Client: The target is the DUF538 domain-containing protein from Mesangiospermae, and the binder is a minibinder.
Target sequence: MSQQVIANHRENAEVYTDPVVCKQKSLELLKEINMPNGLLPLEDIVEVGRNPETGFVWLKQNKAKEHKFKKIGKLVWYDTEVTAFVEDRRMKKLTGVKSKEILIWVTLSDITISDPESKKISFGTPTGLSRSFPVSAFEEEEEEEKEEKEEEKK
Starting binder sequence: DIEEELEWLFEYFERVSTEALESILAELKEEKKKISEDDKEMREITFKHMEKVIYLLEENRRARQ

A model of the two together, with the target as the first chain:
């Protein structure tokens, strides 16, 4: 269970519990590891922790959330506790994230951008099978809306 | 593209444990039974997809024997 792993990495970790700060810290994390800003579209984050020595991160929310990435037509489920070991362009041993593949929920365990020039982000399963999508599919929808509104105003 | 999704699922099912395969199959068959009470048009599309996924699961189960 992720609760024990979180406890093991709490020592010397940076922990935040204010919802506004938690959202900010989740976005800062993604930016720091060069991941798209919409990769973790969690709205009600009640705790974010990061252990800089081990690379372990966790995000807690009050309720599990389903999010549809419209550009790729995929539903992704985020549990109340999402954890991973992070490094540049990679989230390893990911827990608490599943994608819906034709009516079944498939556990995701790895998120990687192997070649930033390719503009592709890969999602791996515990069995080694992976799937790649354009990085742009995981950029914040609010940013897309802003661009559309700017074009309309001009 | 349903064909690409089914191909990916086929490879995924080949790699999961037998226990996981049986669990997925059982859950999907239960969901299929419930569909007859929903919207007719949505039911037809979902039903077809469920049958395809169940077929892939059963083929993988058979291949493991």
């Amino acid at each position: 269970m992720s609760q024990q792993v979180i406890a093991n990495h709490r020592e010397n970790a940076e922990v935040y519990t204010d919802p506004v700060v938690c959202k900010q810290k989740s976005l800062e994390l993604l930016k720091e590891i060069n991941m798209p800003n919409g990769l973790l579209p969690l709205e009600d984050i009640v705790e974010v922790g990061r252990n800089p020595e081990t690379g372990f991160v966790w995000l807690k929310q009050n309720k599990a959330k389903e999010h549809k990435f419209k550009k790729i037509g995929k539903l992704v489920w985020y549990d109340t506790e999402v954890t991973a070991f992070v490094e540049d362009r990679r989230m390893k041993k990911l827990t608490g994230v599943k994608s819906k593949e034709i009516l079944i929920w498939v556990t995701l365990s790895d998120i990687t951008i192997s070649d930033p020039e390719s503009k592709k982000i890969s999602f791996g399963t515990p069995t080694g099978l992976s799937r790649s999508f354009p990085v742009s599919a995981f950029e914040e929808e609010e940013e897309e809306e802003k661009e559309e509104k700017e074009e309309e105003k001009k | 593209d349903i064909e690409e999704e089914l191909e990916w699922l086929f490879e995924y099912f080949e790699r999961v444990s037998t226990e996981a395969l049986e669990s997925i199959l059982a859950e999907l068959k239960e969901e299929k039974k419930k569909i007859s009470e929903d919207d007719k048009e949505m039911r037809e599309i979902t039903f077809k997809h469920m049958e395809k996924v169940i077929y892939l699961l059963e083929e993988n189960r058979r291949a493991r024997q």

Consultant: Every structure and every verdict on binding here comes from computation; none has been measured.

Client: The first candidate makes four swaps: E5P and L9I on helix 1, I24Q on helix 2 and V53A on helix 3. How does it compare with the starting design?

Consultant: It is expected to be a much weaker binder, so the starting design stays the running best. E5 forms salt bridges with target K74 and R131, while L9, I24 and V53 cover target I102 and I104. The new version has no dependable predicted placement. Proline has no charge to offer those two basic residues, which may contribute, but the four swaps can't be separated.

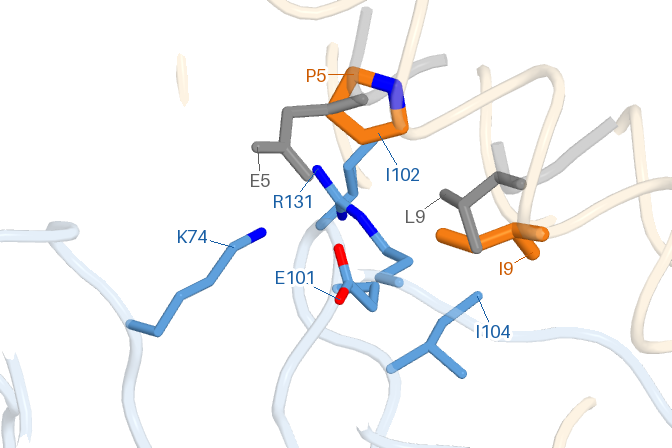
Close-up of E5P and L9I, old side chains gray and new ones orange, with target residues K74, E101, I102, I104 and R131 in blue. Dashes in these pictures mark polar contacts in a single prediction; the discussion ignores those that don't recur across predictions.

Client: Next, L6V on helix 1 with H49W on helix 3?

Consultant: This candidate is computed to be about as favorable as the running best, which is kept. L6 rests against target I102, and the smaller V6 only grazes it. H49 has slight contact with I102 and L103, and W49 gains no more despite its size. Nearby, L9 loses its contact with target E101. Extra bulk at 49 seems to find little additional surface to cover.

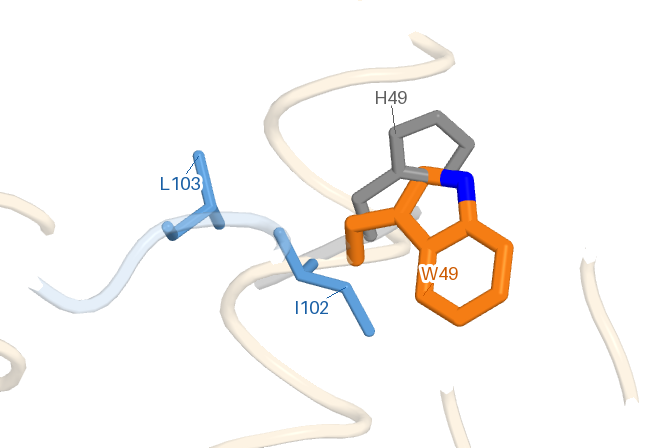
Close-up of H49W, with target residues I102 and L103.

Client: What about E5D on helix 1 plus M50Y on helix 3?

Consultant: It is a better predicted binder, by a plain margin, and becomes the running best. D5 keeps all that E5 had: salt bridges with target K74 and R131, contact with I102, and an awkward closeness to E101, which is also acidic. Y50 still covers target L103, as M50 did, while I24 loses its hold on I104. The contacts don't explain the gain, and the two swaps arrive together.

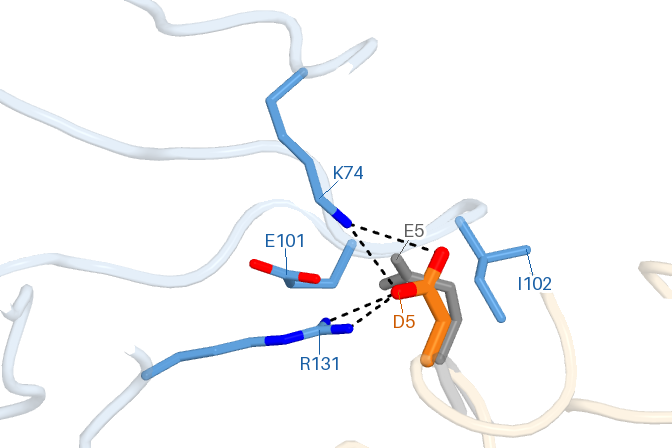
Close-up of E5D, with target residues K74, E101, I102 and R131.

Client: Then E4Q, W8K and R15M on helix 1, with L28I on helix 2?

Consultant: The prediction turns strongly unfavorable, and the running best stands. W8 is the broadest contact in the interface: it lies against target E101, V106, T125, L129 and R131, and its side chain hydrogen-bonds to the backbone of S130. With K8 and the other three swaps, no trustworthy pose emerges. Lysine lacks tryptophan's broad aromatic face and brings a positive charge near R131, a likely part of the problem.

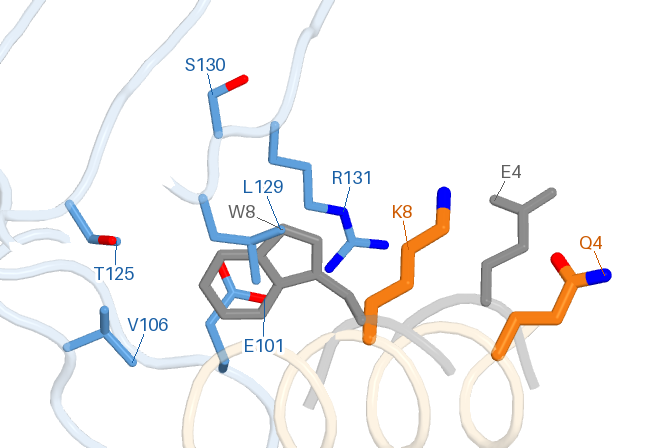
Close-up of W8K and E4Q, the variant laid onto the earlier design's pose, with target residues E101, V106, T125, L129, S130 and R131.

Client: Another four together: E4D, L6I and E11Q on helix 1, and I24G on helix 2?

Consultant: A much poorer predicted binder, so nothing is carried forward. In the running best, L6 sits on target I102, E11 lies along L129, and E4 and I24 make only light contact with R131 and I104. The model finds no reliable arrangement for the new version. Glycine removes the whole side chain at 24, which may hurt, yet no single swap can be blamed.

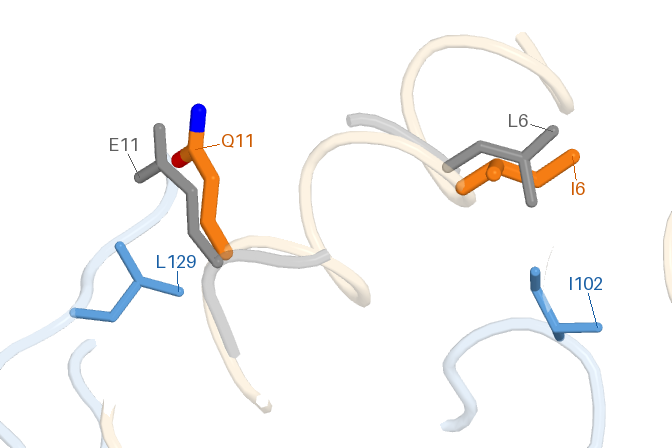
Close-up of L6I and E11Q, with target residues I102 and L129.

Client: A single swap now, H49Q on helix 3?

Consultant: It is expected to be a far stronger binder and is the new running best. Curiously, Q49 touches target I102 and L103 less than H49 did, and Y50 and V53 also let go of the target. Helix 2 takes up the work: I24 and E27 now cover target I104, and E27's side chain hydrogen-bonds to the backbone of W105. The gain probably comes from this shift toward helix 2 rather than from Q49's own contacts.

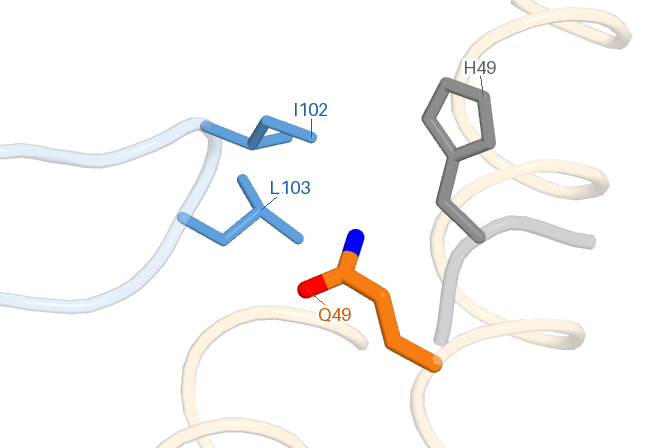
Close-up of H49Q, the old binder laid onto the new pose, with target residues I102 and L103.

Client: L9K on helix 1 with Q49M on helix 3?

Consultant: Computed to be highly unfavorable; the running best is unchanged. L9 nestles against target I104 and the side chain of E101, whereas Q49 has only light contact. With both replaced, the predicted pose can't be relied on. A charged lysine facing greasy I104 is a plausible cause, though Q49M changes at the same time.

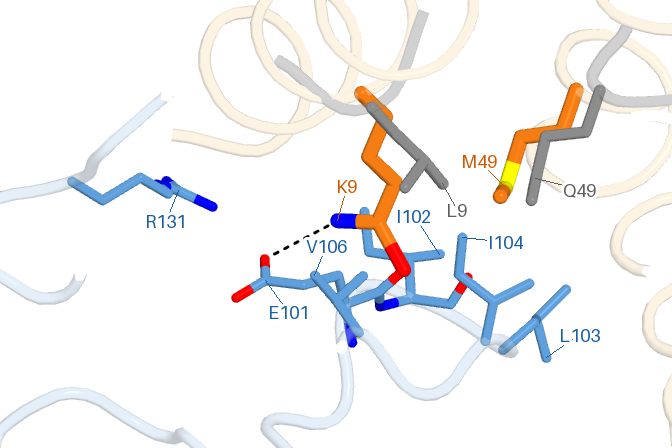
Close-up of L9K and Q49M, with target residues E101, I102, L103, I104, V106 and R131.

Client: I45K on helix 3, alone?

Consultant: It is a poorer predicted binder, clearly though not drastically, and is dropped. I45 covers target I102; K45 has no lasting contact with the target. Y50 and V53 regain L103 and I104, but I24 and E27 lose I104 and the bond to W105's backbone. Swapping a greasy side chain for a charged one beside isoleucine likely costs contact here.

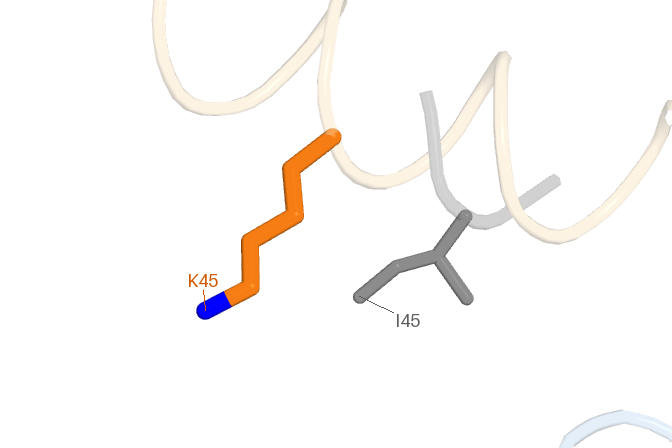
Close-up of I45K, the old binder laid onto the new pose, with no target residue close enough to be drawn.

Client: And W8S on helix 1, also alone?

Consultant: Much weaker binding is expected, and the running best holds. W8 spans target E101, V106, T125, L129, S130 and R131 and bonds to S130's backbone, while S8 merely brushes L129. L9 and E11 also lose contacts, with only I35 gaining one, on L103. Serine is simply too small to cover that surface, and this time the loss traces to position 8 alone.

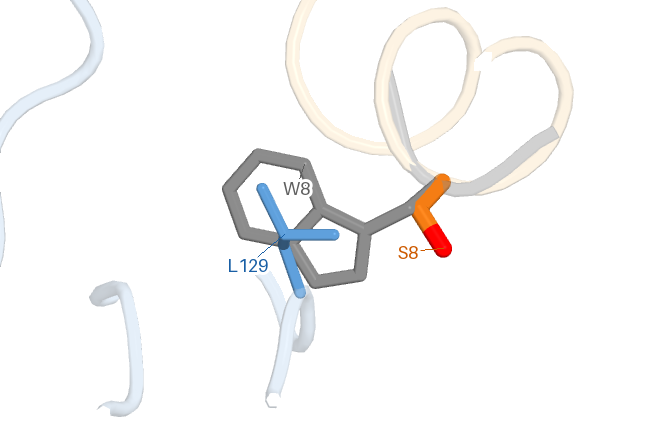
Close-up of W8S, the old binder laid onto the new pose, with target residue L129.

Client: Four milder swaps: L9M, E11Q and R15K on helix 1, and L28V on helix 2?

Consultant: Despite their mildness, the candidate is computed to be far less favorable, and the running best remains. M9 keeps target E101 and I104 and adds V106; Q11 stays on L129; K15 stays on T127 and L129. Only V28 slips, losing most of L28's contact with I104, perhaps because valine is shorter. That seems a small loss for so large a drop, so the contacts don't fully account for it.

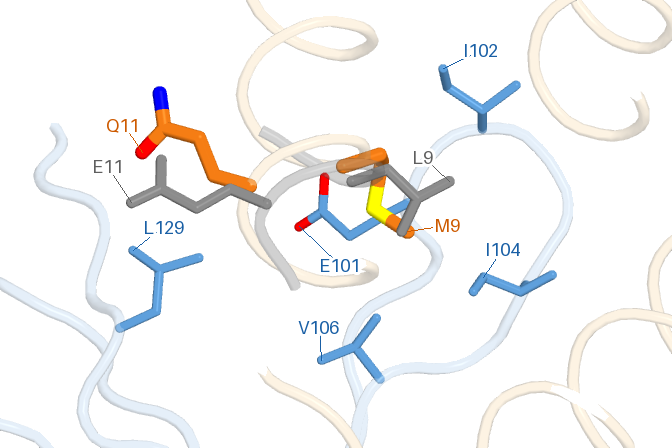
Close-up of L9M and E11Q, with target residues E101, I102, I104, V106 and L129.

Client: R15L on helix 1, by itself?

Consultant: It is predicted to bind about as well as the running best, which is retained. L15 rests on target T127 and L129 just as R15 does. Leucine suits greasy L129, but arginine's long carbon chain can evidently cover the same spot in the model.

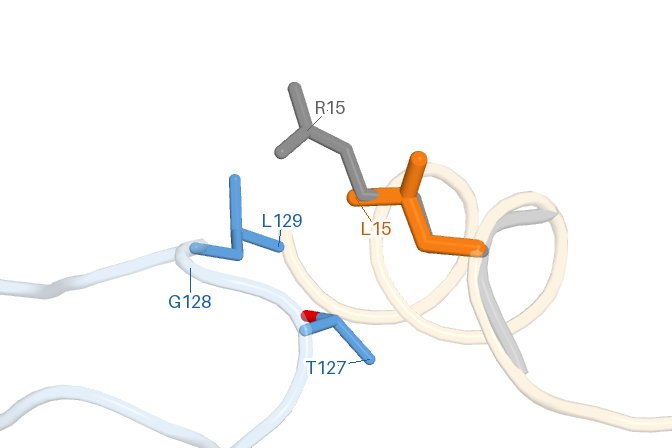
Close-up of R15L, with target residues T127, G128 and L129.

Client: The same R15L, now joined by K29R and K33A on helix 2 and T46A on helix 3?

Consultant: This one is a better predicted binder, and all four swaps pass into the running best. L15 again covers target T127 and L129. Positions 29 and 33 have no steady contact before or after, A46 touches L103 less than T46 did, and I35 picks L103 up. Since R15L alone changes little, the gain seems to need the other swaps, but which ones is unresolved.

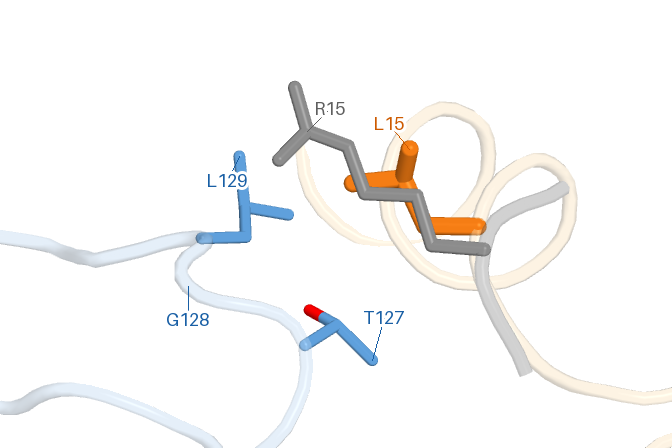
Close-up of R15L, with target residues T127, G128 and L129.

Client: D5W on helix 1?

Consultant: A much weaker binder is expected, so D5 stays. It holds salt bridges with target K74 and R131 and also touches I102. With W5 there is no convincing pose. Tryptophan carries no negative charge to pair with the two basic residues, which probably matters more than its added bulk.

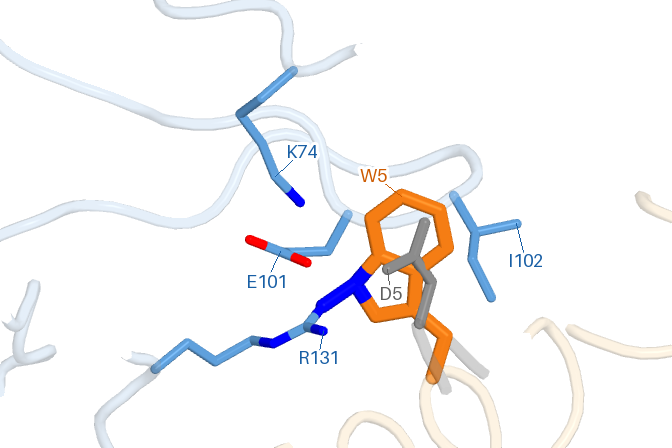
Close-up of D5W, with target residues K74, E101, I102 and R131.

Client: K40I, at the start of helix 3?

Consultant: Computed to be neither more nor less favorable, so the running best is kept. Neither K40 nor I40 has steady contact with the target, which fits the flat result.

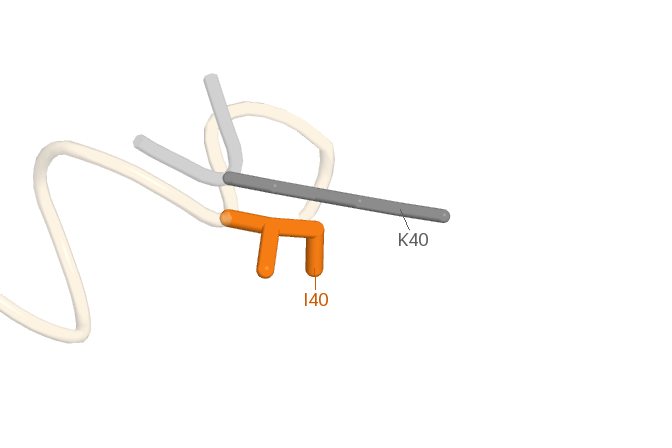
Close-up of K40I, with no target residue close enough to be drawn.

Client: Y50M on helix 3, returning to the original residue there?

Consultant: It is a far poorer predicted binder, and Y50 stays. That is striking, because Y50 has no steady target contact while M50 covers L103. The cost appears elsewhere: I24 and E27 lose target I104 and the bond to W105's backbone. Y50 may matter for how the helices settle rather than for what it touches.

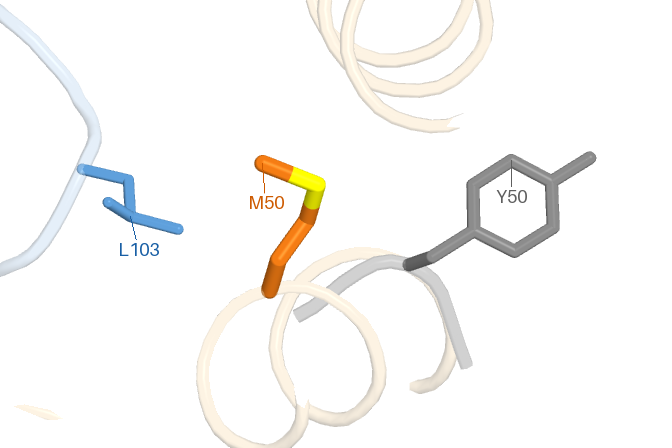
Close-up of Y50M, the old binder laid onto the new pose, with target residue L103.

Client: K40I again, this time with E51D, also on helix 3?

Consultant: This pair is expected to bind much more weakly, and neither swap is kept. Neither position contacts the target before or after. Yet I24 and E27 again lose their places, while L9 and V53 move onto target I102 and Y50 onto L103. K40I alone is neutral, so suspicion falls on E51D or on the combination; the contacts don't say why.

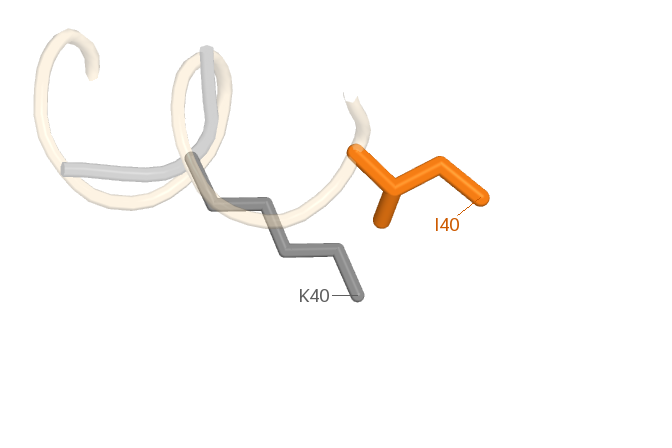
Close-up of K40I, the old binder laid onto the new pose, with no target residue close enough to be drawn.

Client: D5Y on helix 1?

Consultant: Strongly unfavorable by computation, and the running best is untouched. The salt bridges from D5 to target K74 and R131 have no counterpart in Y5, and no firm pose is predicted. Tyrosine is polar but normally uncharged, so it likely can't replace the acid.

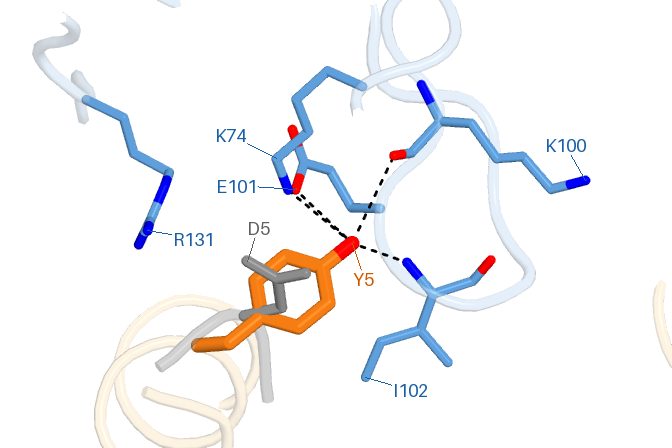
Close-up of D5Y, with target residues K74, K100, E101, I102 and R131.

Client: Four swaps along helix 1: L6M, W8Y, Y12F and L15V?

Consultant: The result is a plainly poorer predicted binder, so the running best stands. M6 keeps target I102, and F12 keeps V106 and T125 while trading T127 for L129. Y8 holds only E101, L129 and R131, without the bond to S130's backbone, and V15 lets go of L129. Smaller side chains at 8 and 15 plausibly leave surface uncovered, though the swaps aren't separated.

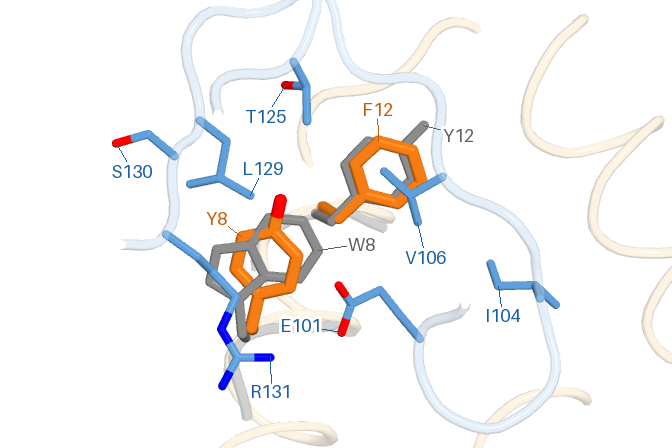
Close-up of W8Y and Y12F, with target residues E101, I104, V106, T125, L129, S130 and R131.

Client: Which design is the overall best?

Consultant: The one carrying E5D, R15L, K29R, K33A, T46A, H49Q and M50Y, which is predicted to bind far better than the starting design.
Final binder sequence: DIEEDLEWLFEYFELVSTEALESILAELREEKAKISEDDKEMREIAFKQYEKVIYLLEENRRARQ

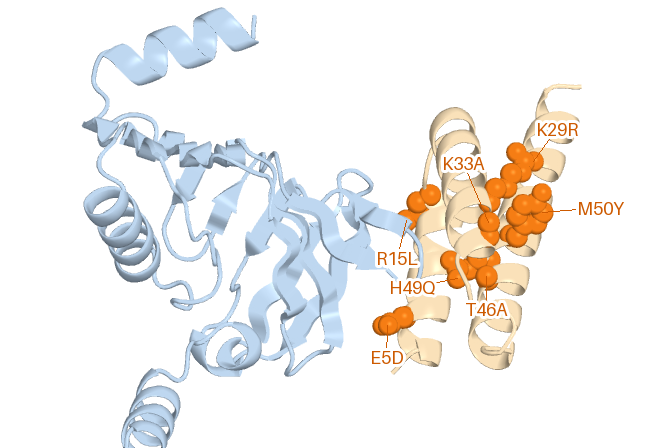
The whole final complex, target pale blue and binder pale orange, with the side chains that differ from the start as orange spheres.

Client: So what does this target want from a binder?

Consultant: The predictions favor a helix 1 that carries most of the interface. Position 8 wants tryptophan: serine alone is predicted to be very costly, and lysine and tyrosine appear only in weaker combinations. Position 5 wants a short acid facing target K74 and R131; avoid tryptophan and tyrosine, and probably proline. Greasy side chains suit positions 6 and 9, against I102 and I104, and lysine at 9 looks risky. Position 15 accepts arginine or leucine over T127 and L129.

On helix 2, I24, E27 and L28 are worth keeping on I104, with E27 also reaching W105's backbone. On helix 3, keep I45 greasy, and keep Q49 and Y50 even though they touch little: swaps at 45 and 50, and the K40I and E51D pair, all cost helix 2 its grip in the model. A residue without target contact isn't automatically free to change.